The target was a UPF0033 domain-containing protein from Rhizobium, possibly just one domain of it.

Target sequence: MKEFVPVEFDAIPELVSDNEFRSLVETYTSEGLEDFAGDLAEGIVQGVADVRGRRCPYPVRRMNKMLNSLQQGERLLVLTDDPVAKIDVRHAVRTNGDYLRCAVYVGSFDAFLVEKGGAHMPDREALS

Starting antibody Fv, with VH and VL each numbered sequentially: VH: EVQLQESGPSLVKPSQTLSLTCSVTGDSIRWGLWSWIRKFPGNKLEYMGYIENEDRTYYHPSLKSRISITRDTSKNQYYLQLNSVTTEDTATYYCARDANDYWGQGTSVTVSS VL: DIVLTQSPATLSVTPGDSVSLSCRASQSISNSLHWYQQKSHESPRLLIKYASELDSGIPSRFSGSGSGTDFTLSINSVETEDFGMYFCQQLYTLPMTFGGGTKLEIK

This is the structural model for those sequences.
Amino acid sequence: MKEFVPVEFDAIPELVSDNEFRSLVETYTSEGLEDFAGDLAEGIVQGVADVRGRRCPYPVRRMNKMLNSLQQGERLLVLTDDPVAKIDVRHAVRTNGDYLRCAVYVGSFDAFLVEKGGAHMPDREALS
Amino acid sequence: EVQLQESGPSLVKPSQTLSLTCSVTGDSIRWGLWSWIRKFPGNKLEYMGYIENEDRTYYHPSLKSRISITRDTSKNQYYLQLNSVTTEDTATYYCARDANDYWGQGTSVTVSS
Amino acid sequence: DIVLTQSPATLSVTPGDSVSLSCRASQSISNSLHWYQQKSHESPRLLIKYASELDSGIPSRFSGSGSGTDFTLSINSVETEDFGMYFCQQLYTLPMTFGGGTKLEIK
Repeated sequence: MKEFVPVEFDAIPELVSDNEFRSLVETYTSEGLEDFAGDLAEGIVQGVADVRGRRCPYPVRRMNKMLNSLQQGERLLVLTDDPVAKIDVRHAVRTNGDYLRCAVYVGSFDAFLVEKGGAHMPDREALS
Repeated sequence: EVQLQESGPSLVKPSQTLSLTCSVTGDSIRWGLWSWIRKFPGNKLEYMGYIENEDRTYYHPSLKSRISITRDTSKNQYYLQLNSVTTEDTATYYCARDANDYWGQGTSVTVSS
Repeated sequence: DIVLTQSPATLSVTPGDSVSLSCRASQSISNSLHWYQQKSHESPRLLIKYASELDSGIPSRFSGSGSGTDFTLSINSVETEDFGMYFCQQLYTLPMTFGGGTKLEIK
């Protein structure tokens, strides 16, 4: 079994050096995520929450933290290999008012493309 | 408003195949994770399995030899097929979304000769 | 499979009482436990996520605590609408499993 070491970062291009960003794109290209790596390099995807190797509830908490640093319409790639985390990721995206634009399975993990929704006013308190 | 609704027969004979449909409105099933859960007499719940993107499925190990979950995204429906039923499969069957945040109304199925 | 044992099987209380429902896992599940309410002739409703996080729209009289193997659902000042069945579910590993339930009934 091939050993996998998760890579975690806030990959907002304005916040990392060009060398760090280029290195991350190369890493994901080599892992069979060429389409997403291209999107990341072109600024179509603003960051990566790579939470492979982590179990619930860490994947959702990390995803939410990174989404909070994004503006409406910006996109985050979320990678997870925990069999239950893909359930939690989907639930969180809907609860947040964000959008799941794509979900694919890449050999041994799931990749989710999440788009930051608009700032929704919280629902009024449940009175009835 | 998301709604899930189960439909299918309420009575099935032993050794036959139970076939149920979950119709979903207010949400697309394309990228979600869509589950079947059943509640036995006596209030015991069992998570039967799910279907997700790319028609990937998970089945409870005890059901793996006789369960099939499929979907039709053009109809926004997904399906349960449980082969070779016995009276022990008598239960209320629910469809549910993702982390079970929305459930259907449930459909009662009796397996009896 | 991870077994969840809920206790008590039945709780009889008067509206206004505060109660605690127990769910114990056969092995550590970290905080990967959800709580559901099911009233008579209704579908289950998600109350608590990850042991302690209230789902949207759930009244604040509900709270959850615990991690590892011992989890508690608390209802502060039970209202008449709260009577029904309560189930815990672990989402730590497949197959996901449910507890046997606790019935909350009027005394």

Every structure and outcome here came from a model's prediction, and none from an experiment.

## Round 1

The first mutations were VH Trp31→Tyr, VH Ala99→Leu and VL Asn31→Thr. VH Trp31 lay along the target's Leu100–Ala103 strand, its backbone hydrogen-bonded to target Arg90. VH Ala99 rested against target His91, and VL Asn31 grazed target Pro57 and Arg61.

The combination was computed to be strongly unfavorable and was dropped. The model could no longer place the antibody reliably, and no single mutation could be blamed.

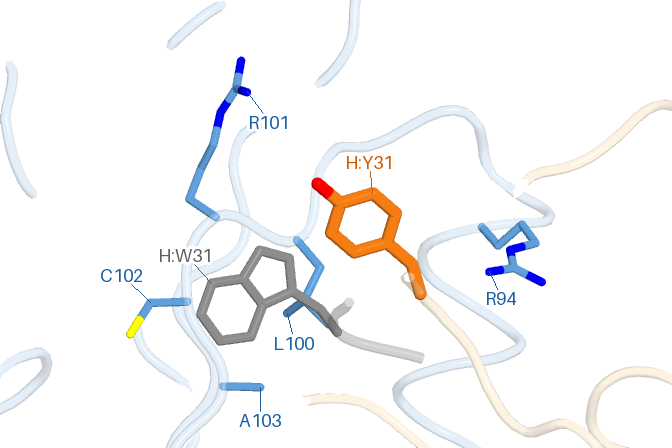
VH Trp31→Tyr, with the old side chain gray, the new one orange, and target Arg94 and Leu100–Ala103 blue. Each close-up shows one of several predicted models, with close polar atoms joined by dashes; only those that persist from model to model count as bonds in the text.

## Round 2

Three VL mutations came next: Tyr50→Lys, Leu91→Val and Thr93→Phe. VL Tyr50 touched target Pro57 and hydrogen-bonded to target Asp88, while the other two only skimmed the surface around target Val84.

Computed to be favorable, this variant became the parent sequence. VL Lys50 formed a salt bridge with Asp88, whereas VL Val91 and Phe93 stayed peripheral. Elsewhere, VH Arg30 and Trp31 reached target Glu31, and VL Lys49 hydrogen-bonded to target Thr95. The charge pairing with Asp88 plausibly helped, though it was never tested alone.

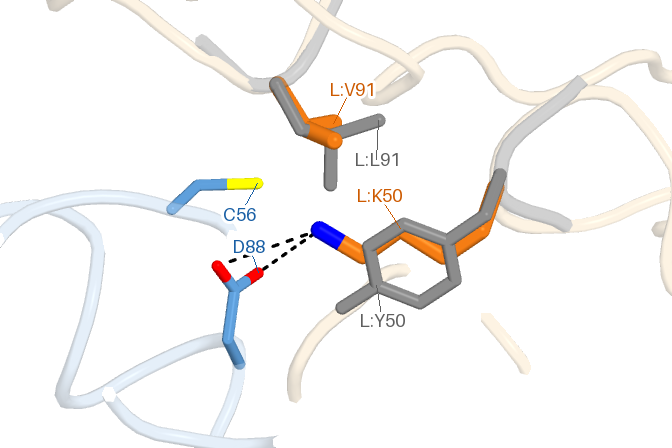
VL Tyr50→Lys and Leu91→Val near target Cys56 and Asp88, with the old binder overlaid on the new pose.

## Round 3

VH Ala99→Leu was tried alone, enlarging the CDR-H3 methyl group that sat against target His91.

It was computed to be unfavorable, so alanine stayed. Leucine kept His91 and also reached target Ile87, but extra contact need not mean a better fit. The space against this helix was probably too tight.

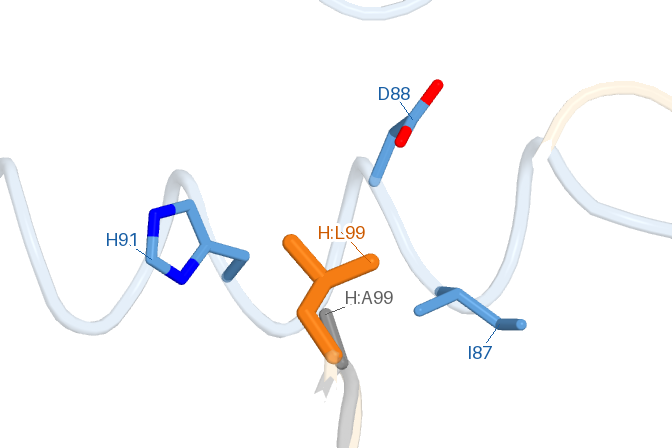
VH Ala99→Leu near target Ile87, Asp88 and His91, with the old binder overlaid on the new pose.

## Round 4

VH Asn53→Asp changed a CDR-H2 residue that hydrogen-bonded to target Arg90 and to the backbone of target Ala103, against which it also nestled.

The computed effect was strongly unfavorable, leaving the pose uncertain and the parent sequence unchanged. An acid might seem a natural partner for arginine, but aspartate cannot donate a hydrogen bond as an amide can. It may also have been repelled by neighboring VH Glu52 and Glu54.

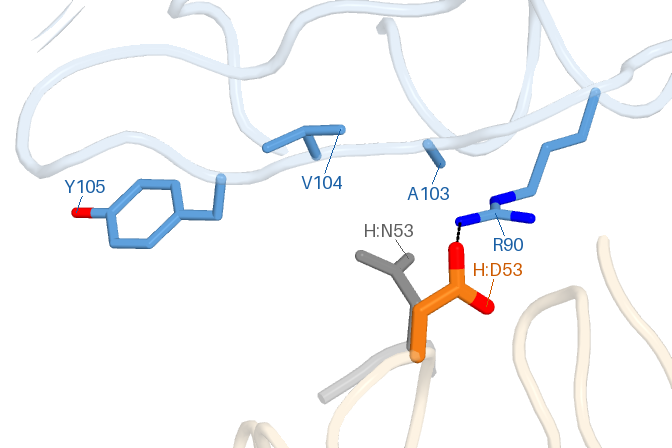
VH Asn53→Asp beside target Arg90 and Ala103–Tyr105.

## Round 5

VH Gly32→Arg was paired with VH Asn53→Glu. The glycine brushed target Arg90 and Arg94, and the asparagine linked Arg90 to the target strand.

Together they were computed to be strongly unfavorable and were discarded. No dependable binding mode emerged. Losing the amide again could have been responsible, as could pushing a large cation toward the target's arginines.

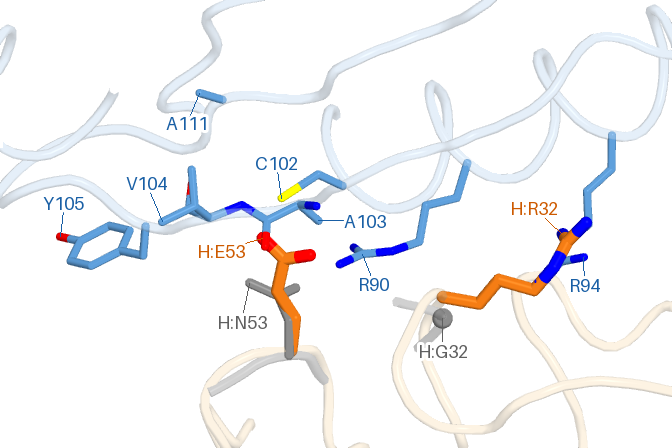
VH Asn53→Glu and Gly32→Arg overlaid on the earlier pose, near target Arg90, Arg94 and Cys102–Tyr105.

## Round 6

VH Trp31→Tyr was tested by itself. The tryptophan now covered target Glu31 and Leu100–Ala103, with hydrogen bonds to target Arg90 and the backbone of target Arg101.

This mutation was computed to be favorable and joined the parent sequence. Tyrosine gave up the Arg101 bond but kept the strand packing and the backbone link to Arg90, and it hydrogen-bonded to Glu31. Its hydroxyl likely suited that carboxylate while its ring still covered the strand. Its presence in round 1 had been a poor guide to its own effect.

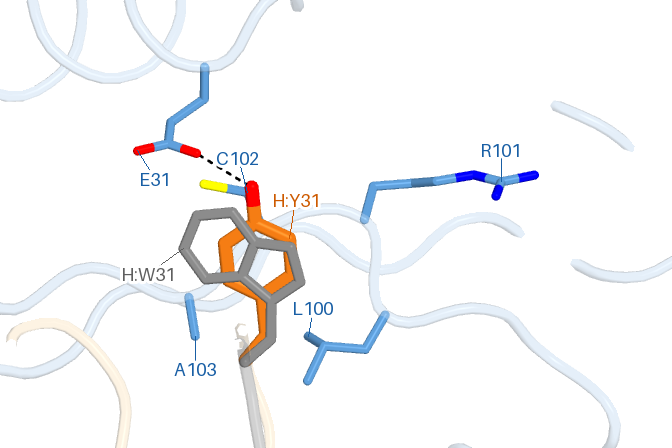
VH Trp31→Tyr against target Glu31 and Leu100–Ala103.

## Round 7

VH Glu54→Ser shortened a side chain that lay against target Val104 and Tyr105 and hydrogen-bonded to the Tyr105 backbone.

The outcome was computed to be strongly unfavorable, and glutamate was retained. Serine made none of those contacts and only grazed target Arg22. It was probably too short to hold this end of the strand.

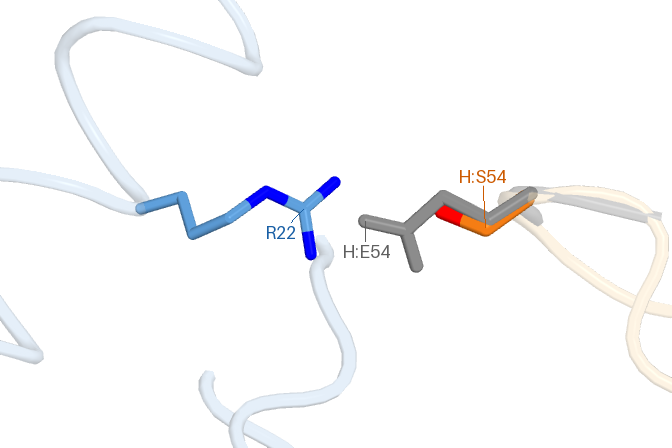
VH Glu54→Ser near target Arg22, with the old binder overlaid on the new pose.

## Round 8

VL Lys49→Thr and VL Leu54→Thr were made together. The lysine, a framework residue, leaned on target His91, while the leucine had no stable target contact.

The pair was computed to be favorable and was carried forward. VL Thr49 still met His91, and VL Thr54 stayed off the target. VL Asp55 gained a hydrogen bond to His91, VL Lys50 settled against target Asp88, and VH Leu33 took over from VH Tyr50 against target Lys86. A shorter, neutral residue at VL 49 may have let Asp55 approach the histidine, but neither mutation was isolated.

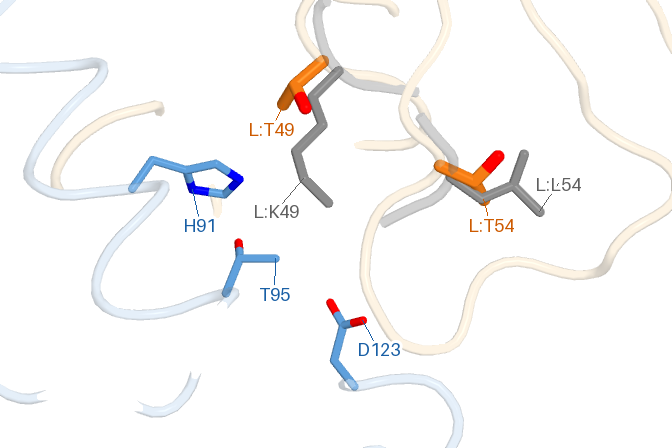
VL Lys49→Thr and Leu54→Thr, shown with target His91, Thr95 and Asp123.

## Round 9

VH Tyr50→Phe accompanied VH Asp98→Asn. The tyrosine now only skimmed target Pro83 and Lys86, whereas the aspartate lay against target Arg90 and formed a salt bridge with target Arg94.

This variant, computed to be strongly unfavorable, was set aside. Its placement on the target was unreliable. Neutralizing an acid beside these arginines seemed the likelier cause, although the lost hydroxyl may have contributed.

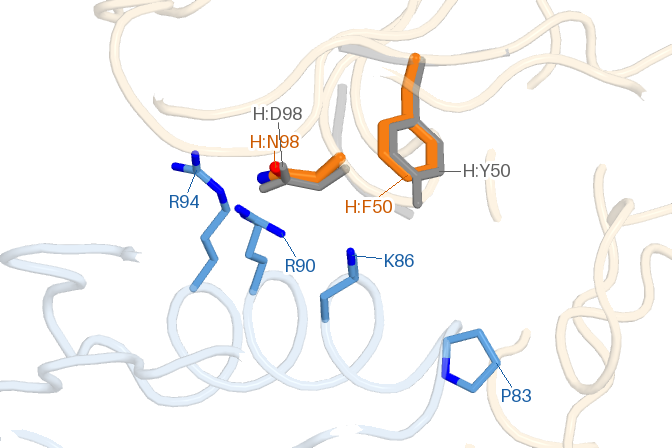
VH Asp98→Asn and Tyr50→Phe overlaid on the earlier pose, near target Pro83, Lys86, Arg90 and Arg94.

## Round 10

VH Asp98→Phe put an aromatic ring in place of the salt-bridge partner of target Arg94.

On its own, it was computed to be strongly unfavorable and was not kept. Phenylalanine touched target Ile87, and only its backbone bonded to Arg94. VH Leu33 lost target Lys86 and Ile87, and VL Lys50 lost target Cys56. The ring apparently sacrificed the charge pair and displaced useful packing.

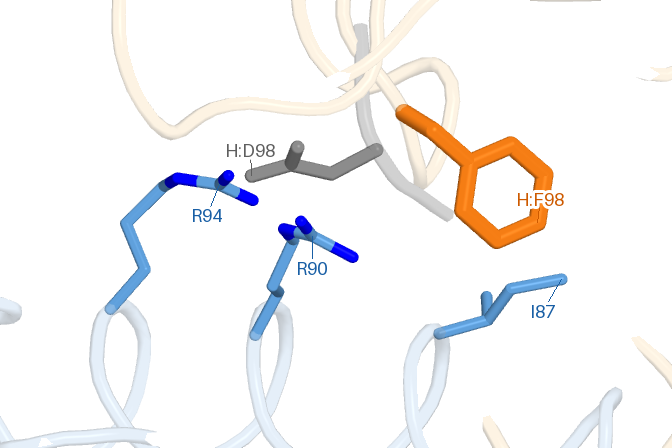
VH Asp98→Phe among target Ile87, Arg90 and Arg94.

## Round 11

The mutations were VH Tyr31→Trp, VH Leu33→Asp and VL Ser56→Tyr. VH Tyr31 joined target Glu31 to the strand contacts, VH Leu33 lay across target Lys86, Ile87 and Arg90, and VL Ser56 grazed target Asp123.

The set was computed to be strongly unfavorable and was rejected, with no trustworthy pose. Tryptophan had been accommodated before, so suspicion fell mainly on the aspartate. Despite the basic residues nearby, this spot probably needed nonpolar cover for Ile87.

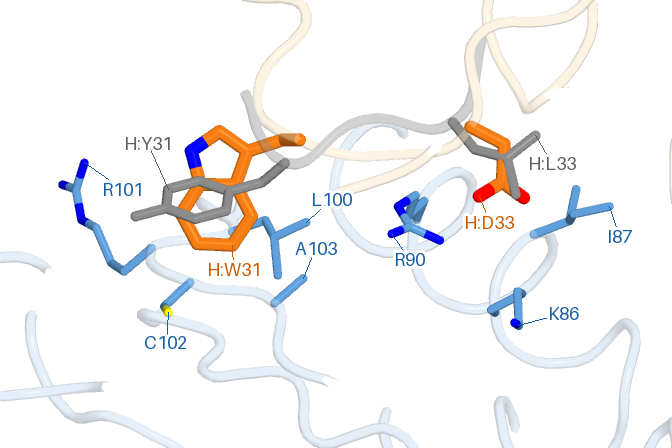
VH Tyr31→Trp and Leu33→Asp overlaid on the earlier pose, near target Lys86, Ile87, Arg90 and Leu100–Ala103.

## Round 12

VH Ala99→Ile, next to target His91, was combined with VL Ser56→Asn, at the fringe by target Asp123.

The result was computed to be unfavorable, and the parent sequence stood. Isoleucine touched target Ile87 and His91, while the asparagine found no lasting partner. VL Asp55 lost its bond to His91, and VH Tyr50 replaced VH Leu33 against target Lys86. As in round 3, crowding at VH 99 was a likely explanation.

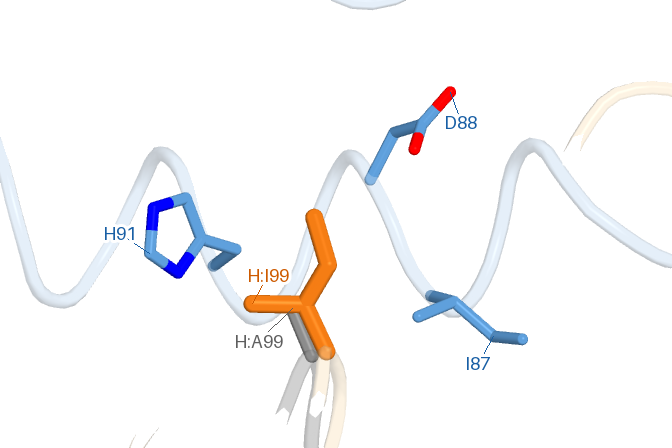
VH Ala99→Ile near target Ile87, Asp88 and His91.

## Round 13

This round combined VH Arg30→Tyr, VL Asn31→Gly and VL Tyr92→Leu. The arginine formed a salt bridge with target Glu31, and the asparagine brushed target Cys56 and Pro57. VL Tyr92 covered target Arg55 and Cys56, its backbone bonded to Arg55.

Computed to be strongly unfavorable, the trio went no further. VH Tyr30 offered Glu31 only a neutral hydrogen bond, VL Gly31 lost touch, and VL Leu92 kept the packing without the backbone bond. VL Thr49 and Lys50 also lost packing against the target helix. Loosening both ends of the interface may have compounded the cost.

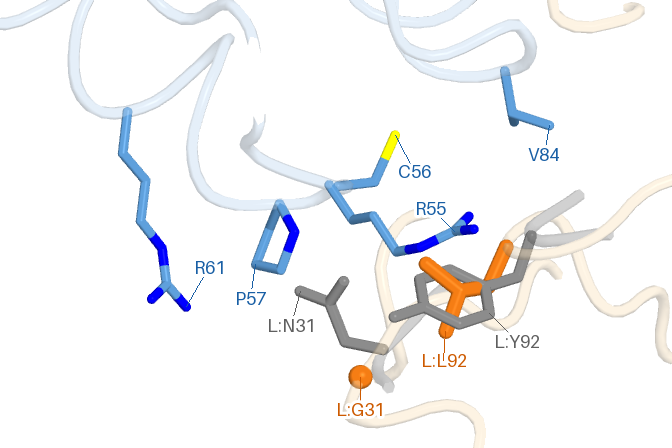
VL Tyr92→Leu and Asn31→Gly near target Arg55–Pro57, Arg61 and Val84.

## Round 14

VL Tyr92→Val changed only the CDR-L3 ring lying over target Arg55 and Cys56.

The mutation was computed to be unfavorable, so tyrosine remained. Valine lost that loop and merely brushed target Val84, which VL Leu94 no longer held. As with leucine, the backbone bond to Arg55 disappeared, suggesting that the ring helped position the main chain.

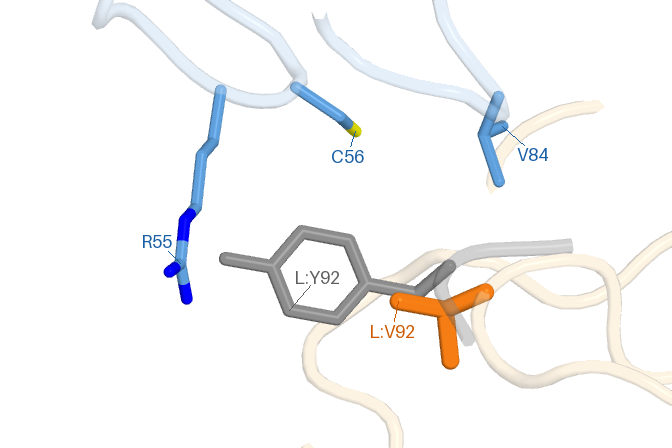
VL Tyr92→Val near target Arg55, Cys56 and Val84.

## Round 15

VH Tyr31→Phe removed the hydroxyl bonded to target Glu31, and VH Tyr50→Trp enlarged a ring that skimmed target Pro83 and Lys86.

These were computed to be unfavorable together, and neither was adopted. VH Phe31 preserved the strand packing but lost the Glu31 bond, while VH Trp50 added only a glancing contact with target Ile87. That fit a role for the hydroxyl, though the tryptophan could have shared the blame.

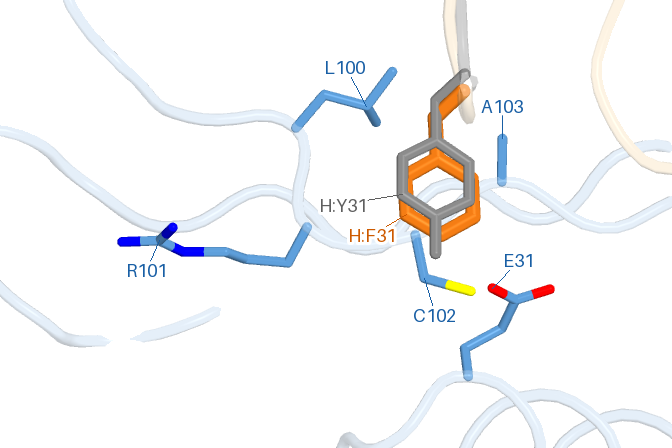
VH Tyr31→Phe beside target Glu31 and Leu100–Ala103.

## Round 16

VH Asp98→Glu lengthened the acid that lay against target Arg90 and paired with target Arg94.

Even this conservative mutation was computed to be unfavorable and was left out. The salt bridge survived, but packing was lost between VH Leu33 and target Lys86, VL Thr49 and target His91, and VL Lys50 and target Asp88. The extra methylene probably shifted how the antibody sat on the helix.

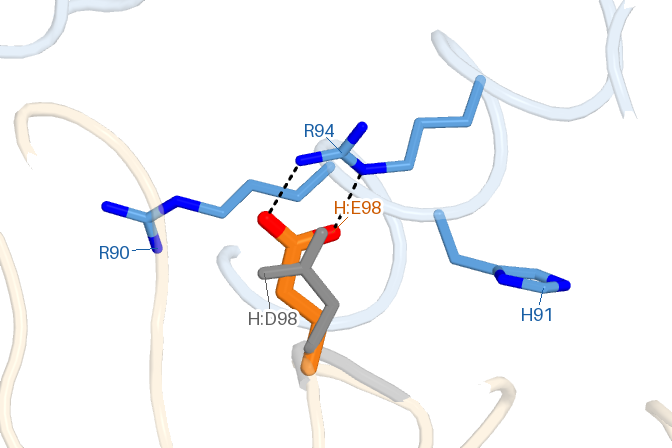
VH Asp98→Glu near target Arg90, His91 and Arg94.

## Round 17

VH Asn53→Val replaced the amide that bonded to target Arg90 and the target Ala103 backbone.

The computed effect was unfavorable, though milder than with aspartate, and asparagine stayed. Valine rested against target Ala103 and Val104 without hydrogen bonding. Taken with the acidic variants, this suggested that the site preferred a neutral group able to both donate and accept.

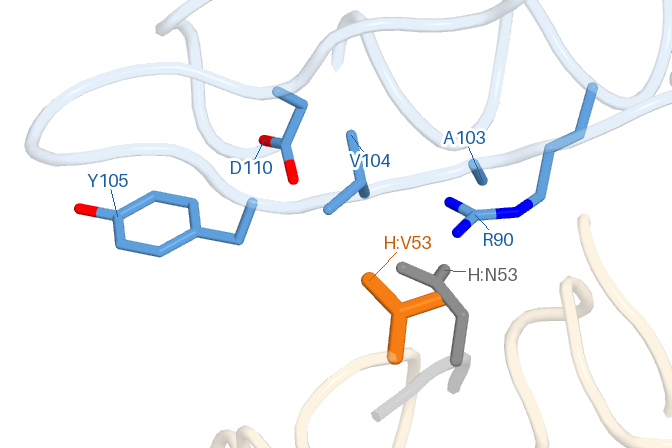
VH Asn53→Val beside target Arg90, Ala103–Tyr105 and Asp110.

## What the predictions favored

The best design was the parent sequence from round 8, carrying VH Trp31→Tyr and VL Lys49→Thr, Tyr50→Lys, Leu54→Thr, Leu91→Val and Thr93→Phe. It was computed to be far more favorable than the start, with a confidently predicted interface.

Final sequence: VH: EVQLQESGPSLVKPSQTLSLTCSVTGDSIRYGLWSWIRKFPGNKLEYMGYIENEDRTYYHPSLKSRISITRDTSKNQYYLQLNSVTTEDTATYYCARDANDYWGQGTSVTVSS VL: DIVLTQSPATLSVTPGDSVSLSCRASQSISNSLHWYQQKSHESPRLLITKASETDSGIPSRFSGSGSGTDFTLSINSVETEDFGMYFCQQVYFLPMTFGGGTKLEIK

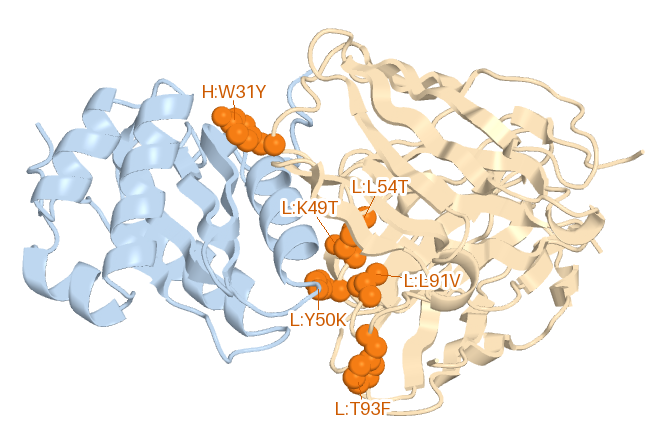
The final complex, with the target pale blue, the binder pale orange and the mutated side chains as orange spheres.

On the target's Lys86–Arg94 helix, the predictions favored matched charges around a nonpolar patch. VH Asp27 and the short VH Asp98 paired with Arg94, VH Glu52 with Lys86 and Arg90, and VL Lys50 with Asp88. VH Leu33 and VL Met96 covered Ile87, while small VH Ala99 and VL Thr49 flanked His91, which bonded to VL Asp55.

Along the target strand, they favored a hydroxyl-bearing ring at VH 31, a neutral amide at VH 53 and glutamate's reach at VH 54. VH Arg30 and Arg56 supplied positive partners for target Glu31 and Asp110, and VL Tyr92 gave the target's Arg55 loop an aromatic cover.

The modelled results argued against bulk at VH 99, a longer or uncharged residue at VH 98, an acid at VH 53 and probably VH 33, and smaller side chains at VH 54 or VL 92.